# Mutations in a minibinder against a nitroreductase family protein

## Target and starting design

The target is a nitroreductase family protein from Peptoniphilus, and the sequence shown may be one domain of it. The binder is an 84-residue minibinder. Every structure and every outcome here is computed, not measured, and only experiments could confirm the binding effects.

Target sequence: MEINNFETLENYGVFDVFSSVRYAPSHKNFQPWRFVLKGSEVHAYMVKSDEDSRSLIDMGVILFYMEEMLKTMGIEKKWTIDLKDDGKYYYIGSFTL

Starting design: SSSEDLKLLLRLTGAAAAANFPRSEKFDYVREKAKKYIREFFGDKTKEEIAEIIREIFKKNGLEHLAEDFIEAFFELNPFFKFQ

The starting design meets the target with helix 1, the loop after it and helix 4, while helices 2 and 3 add smaller contacts. In helix 1, Lys7 forms a salt bridge with target Glu67 and Arg11 with target Glu67 and Glu68. Leu6 rests against target Ile81 and Leu83, and Leu10 against target Leu56. In the loop, Phe21 touches target Pro25 and Val61, and Val30 touches target Phe64, Tyr65 and Met69. In helix 4, Phe70 covers target Ser53, Leu56 and Ile57, Leu63 meets target Leu83 and Tyr90, and the backbone of Leu66 hydrogen-bonds to target Ser53. The site is thus largely hydrophobic, with acidic residues at one side. Each trial below is compared with the working design, the best found up to that point.

## Trial 1: Gly14→Leu + Phe21→Tyr

Think of Gly14→Leu + Phe21→Tyr as a predicted downgrade to binding; the working design stays as it was. Gly14, in helix 1, only grazes the target, whereas Leu14 rests on target Val61 and Phe64. In the loop, Tyr21 keeps target Pro25 and gains Ser26 and a hydrogen bond to Asp58, but gives up Val61. Arg11 also loses its salt bridge with target Glu68. One plausible reason is that the more polar Tyr suits this greasy spot less well, though the pair cannot be separated.

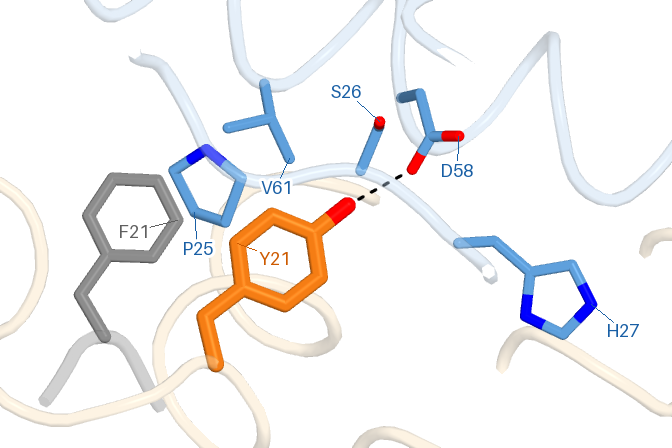
Close-up of Phe21→Tyr, with the old side chain in gray, the new one in orange and target residues Pro25, Ser26, His27, Asp58 and Val61 in blue. Only one of the repeated predictions is pictured each time, with dashes for its possible hydrogen bonds; only those that persist from model to model count as bonds in the text.

## Trial 2: Ala15→Phe + His65→Trp

Owing to Ala15→Phe + His65→Trp, the complex weakens greatly in the model, and neither mutation is kept. Ala15, in helix 1, sits against target Phe64; Phe15 holds no stable contact. Residue 65, in helix 4, merely brushes target Tyr90 before and after. Elsewhere, Lys7 loses its salt bridge with target Glu67. Phe15 is probably too bulky for the space that Ala fills, although the Trp may contribute.

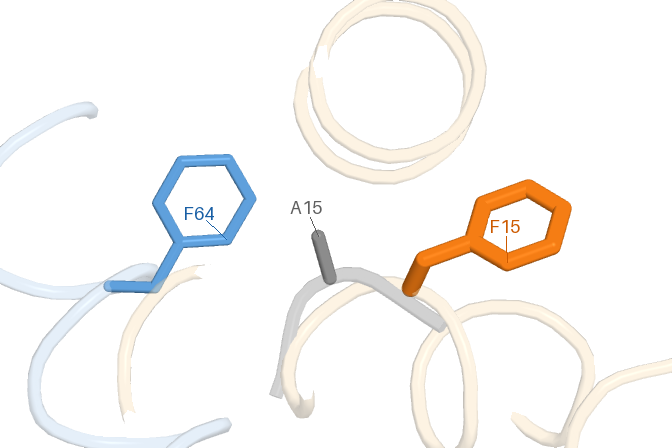
Close-up of Ala15→Phe beside target residue Phe64.

## Trial 3: Val30→Glu + Leu77→Tyr

Val30→Glu + Leu77→Tyr renders the binder less potent at binding the target, by prediction, so the working design is unchanged. Val30, in the loop before helix 2, touches target Phe64, Tyr65 and Met69. Glu30 keeps Phe64 but sets its negative charge near that of target Glu68, a likely source of repulsion. At the end of helix 4, Tyr77 keeps the contact of Leu77 with target Ile57. Phe27 also loses target Pro25.

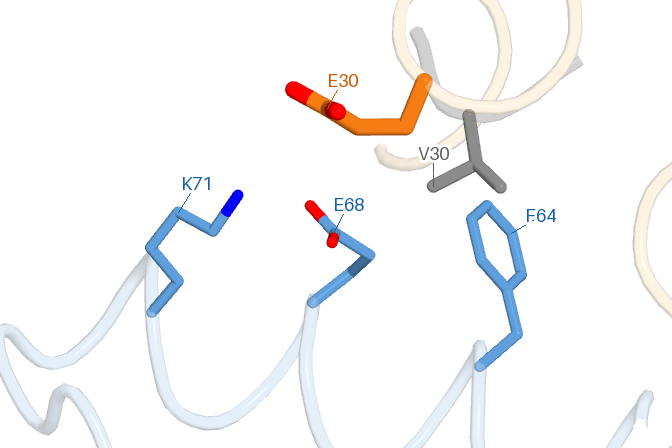
Close-up of Val30→Glu, with the old binder laid onto the new pose and target residues Phe64, Glu68 and Lys71 drawn.

## Trial 4: Arg11→Tyr + Val30→Ile

Think of Arg11→Tyr + Val30→Ile as a neutral edit for binding, as far as the model can tell; it is not carried forward. Arg11, in helix 1, forms salt bridges with target Glu67 and Glu68. Tyr11 replaces them with a hydrogen bond to Glu67 while still resting on target Leu63 and Phe64. Ile30, in the loop, keeps all of Val30's contacts and adds target Glu68. Lys33 gains a salt bridge with Glu68, which may offset part of the lost charge pairing.

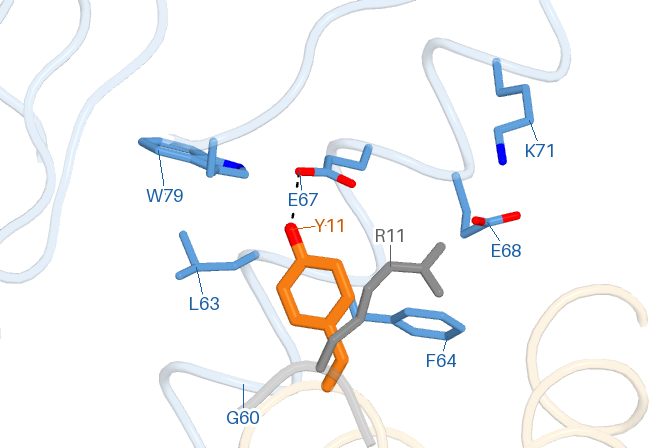
Close-up of Arg11→Tyr, with target residues Gly60, Leu63, Phe64, Glu67, Glu68, Lys71 and Trp79 drawn.

## Trial 5: Arg11→Pro + Tyr37→Trp + Ala73→His

Owing to Arg11→Pro + Tyr37→Trp + Ala73→His, the complex is predicted to weaken, and the working design stands. Pro11, in helix 1, lacks the charge of Arg11 and only grazes target Gly60 and Phe64, so the salt bridges with target Glu67 and Glu68 vanish. In helix 2, Trp37 gives up Tyr37's contact with target Phe64. In helix 4, His73 keeps target Arg54 and adds Ile57. The lost charge pairing is a likely factor, but the mutations were not tested apart.

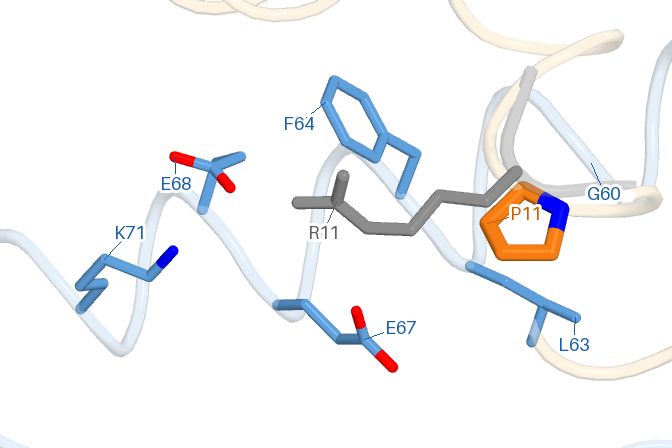
Close-up of Arg11→Pro, with target residues Gly60, Leu63, Phe64, Glu67, Glu68 and Lys71 drawn.

## Trial 6: Gly14→Ile + Leu63→Asn

Gly14→Ile + Leu63→Asn renders the binder less potent at binding the target, according to the model, and is dropped. In helix 1, Ile14 gains a contact with target Phe64. In helix 4, Leu63 rests on target Leu83 and Tyr90, and Asn63 keeps only Leu83. Arg11 also loses target Phe64 and its salt bridge with Glu68. The polar Asn is probably a poorer partner for these hydrophobic neighbors, but Ile14 may share the blame.

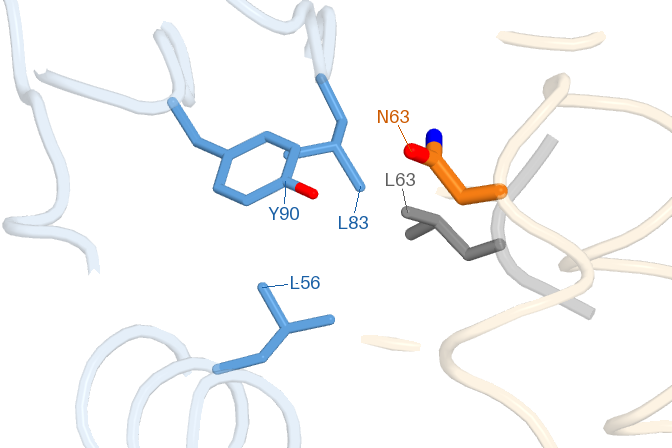
Close-up of Leu63→Asn, with target residues Leu56, Leu83 and Tyr90 drawn.

## Trial 7: Lys33→Arg + Leu66→Asn

Think of Lys33→Arg + Leu66→Asn as a predicted downgrade to binding; the working design does not change. In helix 2, Arg33 gains a salt bridge with target Glu68, though it also lies near the like-charged Lys71. In helix 4, Asn66 keeps the backbone hydrogen bond to target Ser53 and adds another to that residue, but loses Leu66's contact with target Asp52. Nearby, Leu63 loses target Tyr90 and Phe70 loses Ser53. The new polar contacts apparently do not make up for these losses.

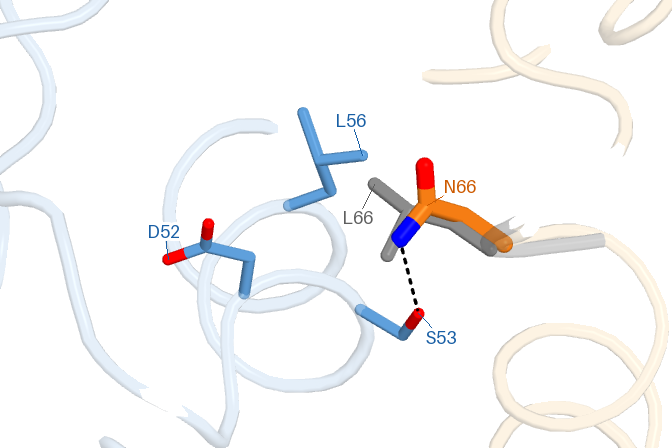
Close-up of Leu66→Asn, with target residues Asp52, Ser53 and Leu56 drawn.

## Trial 8: His65→Tyr + Phe70→Trp

Owing to His65→Tyr + Phe70→Trp, the complex weakens greatly in the prediction, and the pair is set aside. Both positions lie in helix 4. Tyr65 loses even the slight touch His65 has on target Tyr90. Trp70 stays on target Leu56 and Ile57 but leaves Ser53, and Leu66 loses Asp52 along with its backbone hydrogen bond to Ser53. The larger Trp may fit less well than Phe here, though the trial does not isolate it.

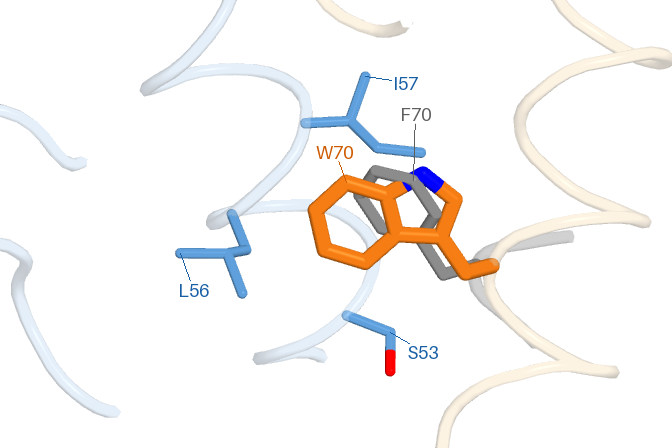
Close-up of Phe70→Trp, with target residues Ser53, Leu56 and Ile57 drawn.

## Trial 9: Ser3→Pro + Val30→Pro

Ser3→Pro + Val30→Pro renders the binder more potent at binding the target, by prediction, and both mutations enter the working design. Near the start of the chain, Pro3 rests on target Ile81, which Ser3 only grazes. In the loop, Pro30 keeps target Phe64 and Met69 but gives up Tyr65. Around it, Lys26 and Phe27 gain target Tyr23, and Tyr29 trades Thr72 for Val61. The extra hydrophobic contact may help, but the contacts do not show which proline matters more.

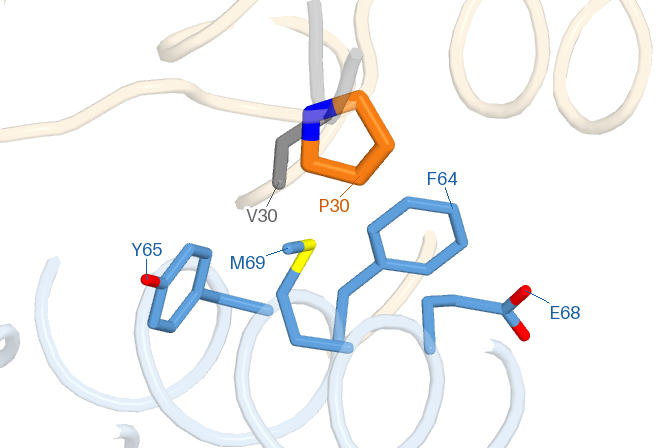
Close-up of Val30→Pro, with target residues Phe64, Tyr65, Glu68 and Met69 drawn.

## Trial 10: Leu10→Tyr + Phe21→Pro

Think of Leu10→Tyr + Phe21→Pro as a large predicted downgrade to binding; the working design keeps Leu10 and Phe21. In helix 1, Tyr10 stays on target Leu63 and gains Ile81 but leaves Leu56. In the loop, Phe21 covers target Pro25 and Val61, while Pro21 makes no stable contact. Lys7 also loses its salt bridge with target Glu67. The missing aromatic surface at position 21 is a likely cause, with Tyr10 a possible second.

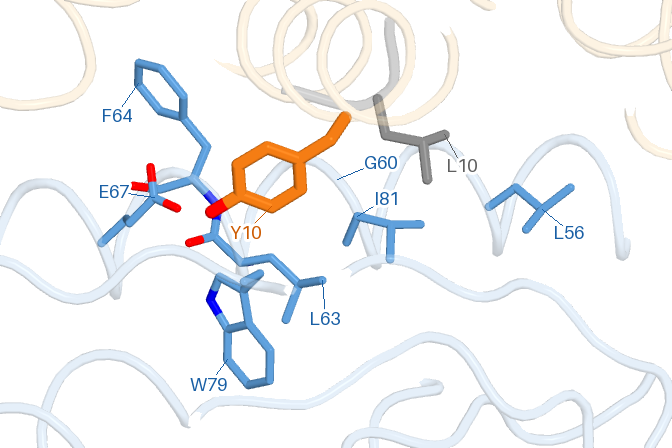
Close-up of Leu10→Tyr, with target residues Leu56, Gly60, Leu63, Phe64, Glu67, Trp79 and Ile81 drawn.

## Trial 11: Lys7→Arg + Thr13→Ala

Owing to Lys7→Arg + Thr13→Ala, the complex strengthens in the model, and both mutations join the working design. Both positions are in helix 1. Arg7 keeps the salt bridge with target Glu67 and the contact with Ile81, and adds contacts with Lys78 and Trp79, despite sharing its charge with Lys78. It gives up Lys7's hydrogen bond to the backbone of Trp79. Residue 13 grazes target Ile57 either way. The larger Arg side chain may explain the gain by covering more of the target.

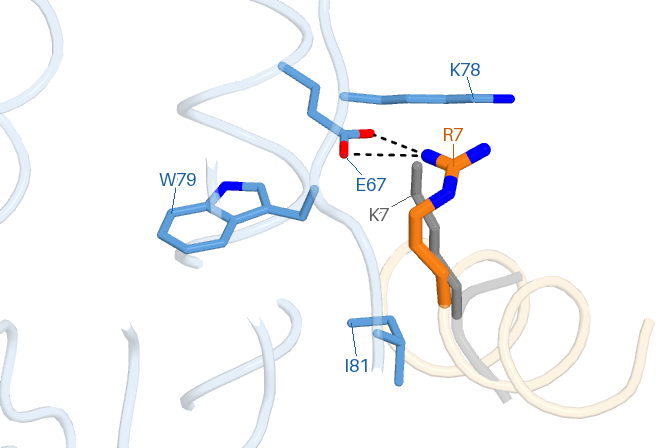
Close-up of Lys7→Arg, with target residues Glu67, Lys78, Trp79 and Ile81 drawn.

## Trial 12: Arg7→Ile + Ala17→Met

Arg7→Ile + Ala17→Met renders the binder less potent at binding the target, the model suggests, so Arg7 and Ala17 remain. Both positions are in helix 1. Ile7 still touches target Trp79 and Ile81 but loses the salt bridge with Glu67. Met17 gains contacts with target Ser26, Ile57 and Val61. Arg11 meanwhile loses its salt bridge with target Glu68. An uncharged side chain cannot pair with Glu67, a probable part of the loss.

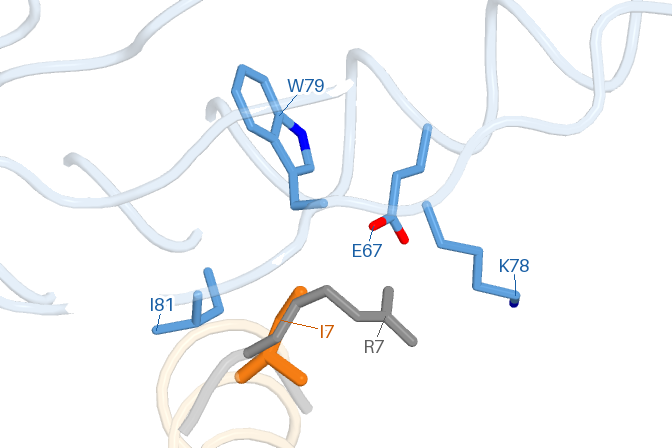
Close-up of Arg7→Ile, with target residues Glu67, Lys78, Trp79 and Ile81 drawn.

## Trial 13: Arg7→Val + Phe21→His + Phe70→Leu

Think of Arg7→Val + Phe21→His + Phe70→Leu as a large downgrade to binding, by prediction; none of the three is kept. In helix 1, Val7 touches only target Ile81 and loses the salt bridge with Glu67. In the loop, His21 keeps Phe21's contact with target Pro25. In helix 4, Leu70 retains target Leu56 and Ile57 but loses Ser53, including the backbone hydrogen bond. The lost charge pairing probably contributes, but the shares of the three cannot be told apart.

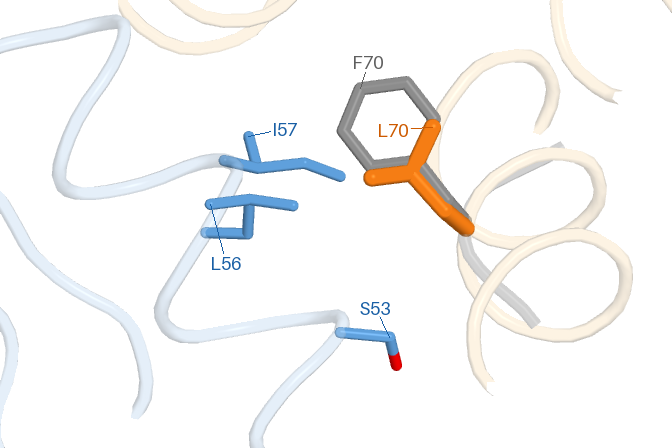
Close-up of Phe70→Leu, with target residues Ser53, Leu56 and Ile57 drawn.

## Trial 14: Glu4→Tyr + Ala18→Ile + Asp44→Gly

Owing to Glu4→Tyr + Ala18→Ile + Asp44→Gly, the complex is predicted to strengthen, and all three mutations are carried forward. Near the start of the chain, Tyr4 loses Glu4's salt bridge with target Lys78. In helix 1, Ile18 rests on target Val61 and Phe64, which Ala18 hardly reaches. Residue 44, in a loop, is away from the target throughout. Tyr29 gains a hydrogen bond to target Glu68, while Lys33 loses its salt bridge there. The larger hydrophobic side chain at position 18 is the likeliest contributor.

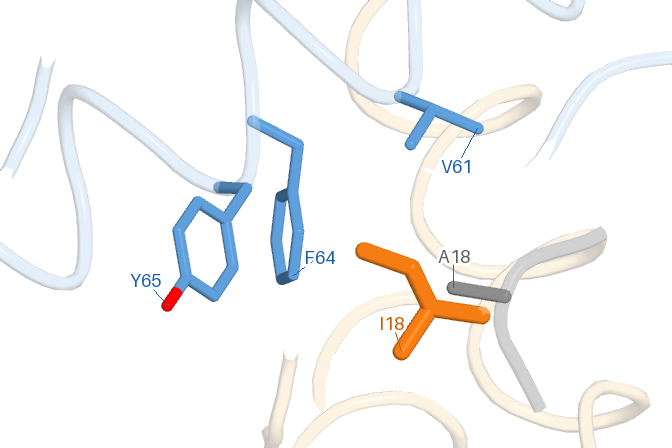
Close-up of Ala18→Ile, with target residues Val61, Phe64 and Tyr65 drawn.

## Trial 15: Ala15→Gly + Phe70→Gln

Ala15→Gly + Phe70→Gln renders the binder far less potent at binding the target, in the model's estimate, and the working design holds. In helix 1, Gly15 only grazes target Phe64, where Ala15 makes a proper contact. In helix 4, the Gln70 side chain hydrogen-bonds to the backbone of target Ser53 and still touches Leu56, but Ile57 is lost. Tyr29 also loses target Phe64 and Glu68. A polar chain probably covers this hydrophobic patch less well than Phe.

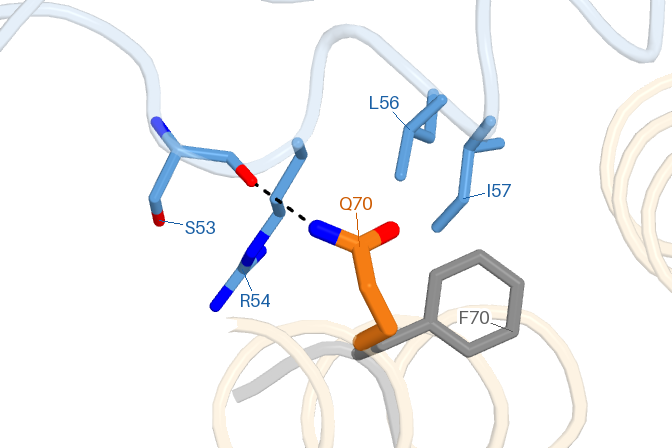
Close-up of Phe70→Gln, with target residues Ser53, Arg54, Leu56 and Ile57 drawn.

## Trial 16: Leu10→Ile + Phe70→His + Glu76→Leu

Think of Leu10→Ile + Phe70→His + Glu76→Leu as a predicted downgrade to binding, with nothing carried forward. In helix 1, Ile10 makes only glancing contact where Leu10 rests on target Leu56. In helix 4, the His70 side chain hydrogen-bonds to the backbone of target Ser53 and keeps Ile57 but drops Leu56. Farther along that helix, Leu76 cannot form Glu76's salt bridge with target Arg54. That lost charge pair may matter, alongside the poorer cover of Leu56.

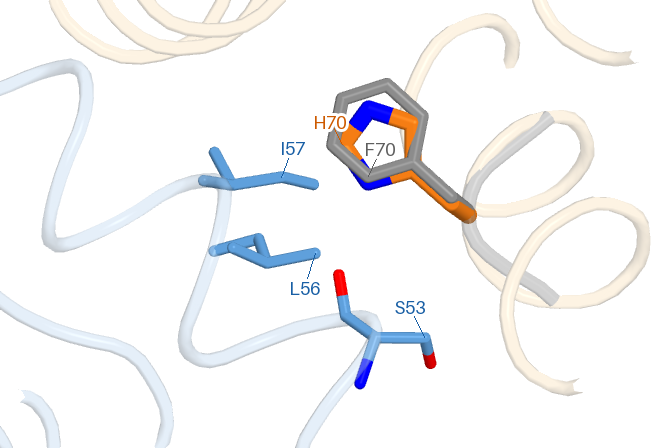
Close-up of Phe70→His, with target residues Ser53, Leu56 and Ile57 drawn.

## Trial 17: Ala13→Asn + Tyr29→Asn

Owing to Ala13→Asn + Tyr29→Asn, the complex weakens greatly, by prediction, and the working design is unchanged. In helix 1, Asn13 keeps target Ile57 and adds a hydrogen bond to its backbone. In the loop, Tyr29 touches target Phe64 and Glu68 and hydrogen-bonds to Glu68; Asn29 makes no stable contact. Arg7 also loses its salt bridge with target Glu67. The smaller Asn29 lacks the aromatic ring of Tyr, a probable reason for the loss.

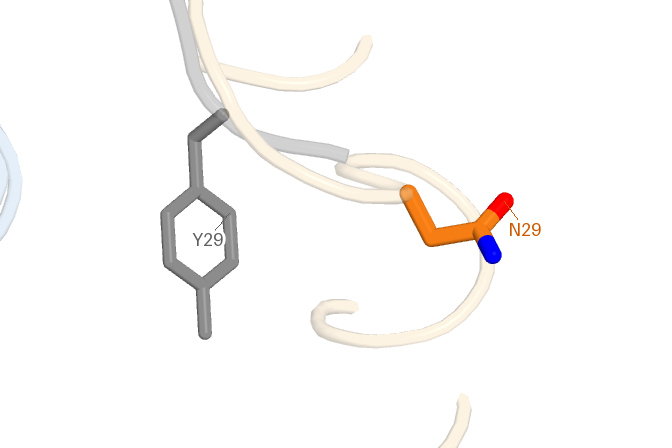
Close-up of Tyr29→Asn, with the old binder laid onto the new pose and no target residue close enough to be drawn.

## Trial 18: Leu10→Phe + Leu77→Gly

Leu10→Phe + Leu77→Gly renders the binder less potent at binding the target, the prediction says, and is not kept. In helix 1, Phe10 holds target Leu56 and spreads onto Met59, Gly60, Leu63, Ile81 and Ile92. At the end of helix 4, Gly77 has no side chain to cover target Ile57, as Leu77 does. Tyr29 loses target Phe64 and its hydrogen bond to Glu68. The bare Gly77 may account for some of the loss; Phe10's wider contact evidently does not compensate.

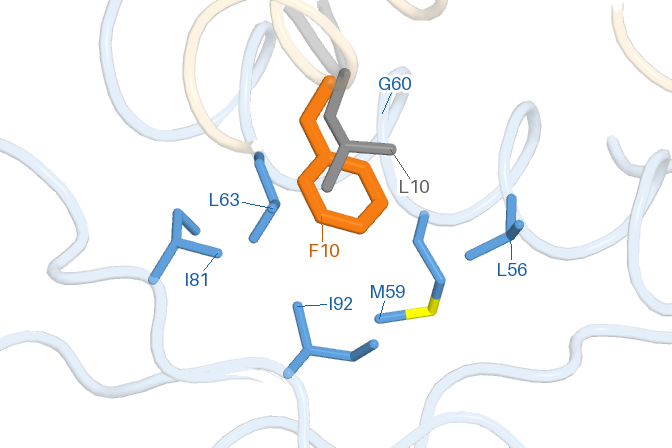
Close-up of Leu10→Phe, with target residues Leu56, Met59, Gly60, Leu63, Ile81 and Ile92 drawn.

## Trial 19: Leu10→Thr + Asp28→Leu + His65→Met

Think of Leu10→Thr + Asp28→Leu + His65→Met as a large predicted downgrade to binding; the working design stays. In helix 1, Thr10 swaps target Leu56 for Leu63. In the loop, residue 28 only skims the target before and after. In helix 4, Met65 loses His65's hydrogen bond to target Tyr90. Tyr29 loses its hydrogen bond to target Glu68 as well. The smaller, more polar Thr10 and the missing bond at position 65 are both plausible causes.

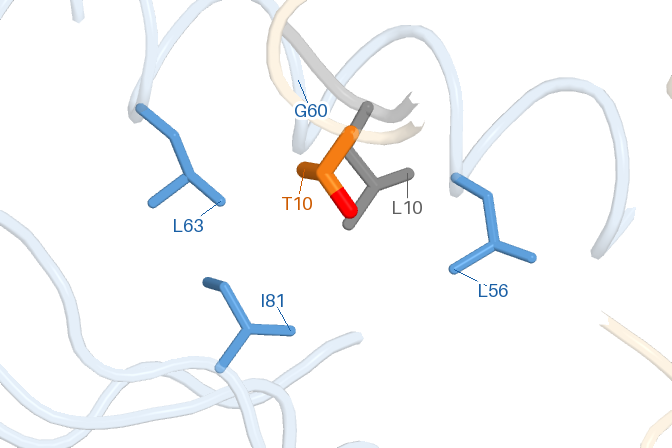
Close-up of Leu10→Thr, with target residues Leu56, Gly60, Leu63 and Ile81 drawn.

## The final design

The best design overall is the one reached in trial 14. It carries Ser3→Pro, Glu4→Tyr, Lys7→Arg, Thr13→Ala, Ala18→Ile, Val30→Pro and Asp44→Gly, and is predicted to bind far better than the start.

Final design: SSPYDLRLLLRLAGAAAIANFPRSEKFDYPREKAKKYIREFFGGKTKEEIAEIIREIFKKNGLEHLAEDFIEAFFELNPFFKFQ

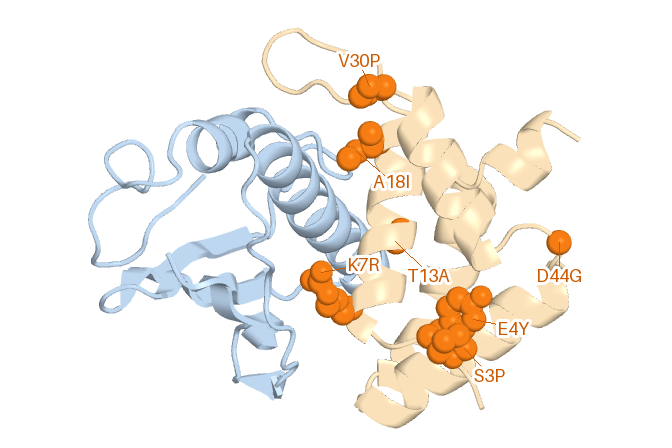
The whole final complex, with the target in pale blue, the binder in pale orange and the side chains that differ from the start as orange spheres.

## What this target wants from a binder

The predictions favor a hydrophobic face on helices 1 and 4, joined by an aromatic loop and edged with charge. Most trials combine mutations, so these lessons are tendencies rather than proofs.

In helix 1, position 7 wants a positive charge facing target Glu67: Arg and Lys both pair with it, Arg sits in the better design, and Ile and Val each appear in weaker ones. Position 11 is more tolerant, since Tyr is roughly neutral alongside Val30→Ile, while Pro falls in a losing set. Leu is the best choice seen at position 10; Tyr, Ile, Phe and Thr all occur in weaker combinations. Position 15 favors Ala, with Phe probably too large and Gly too small, whereas position 18 appears to welcome Ile against target Val61 and Phe64.

In the loop, Phe21 and Tyr29 look worth keeping as aromatics. Position 30 accepts Pro and perhaps Ile, but a negative charge there lies close to target Glu68.

In helix 4, Phe70 is the best side chain seen over target Leu56 and Ile57, as Trp, Leu, Gln and His all accompany losses. Leu at 63, 66 and 77 and Glu76 opposite target Arg54 also seem worth retaining.

What to avoid is trading hydrophobic cover for a new polar contact: several losing designs gain hydrogen bonds or a salt bridge. Added contact is no guarantee either, as Phe10 and Met17 show in their combinations.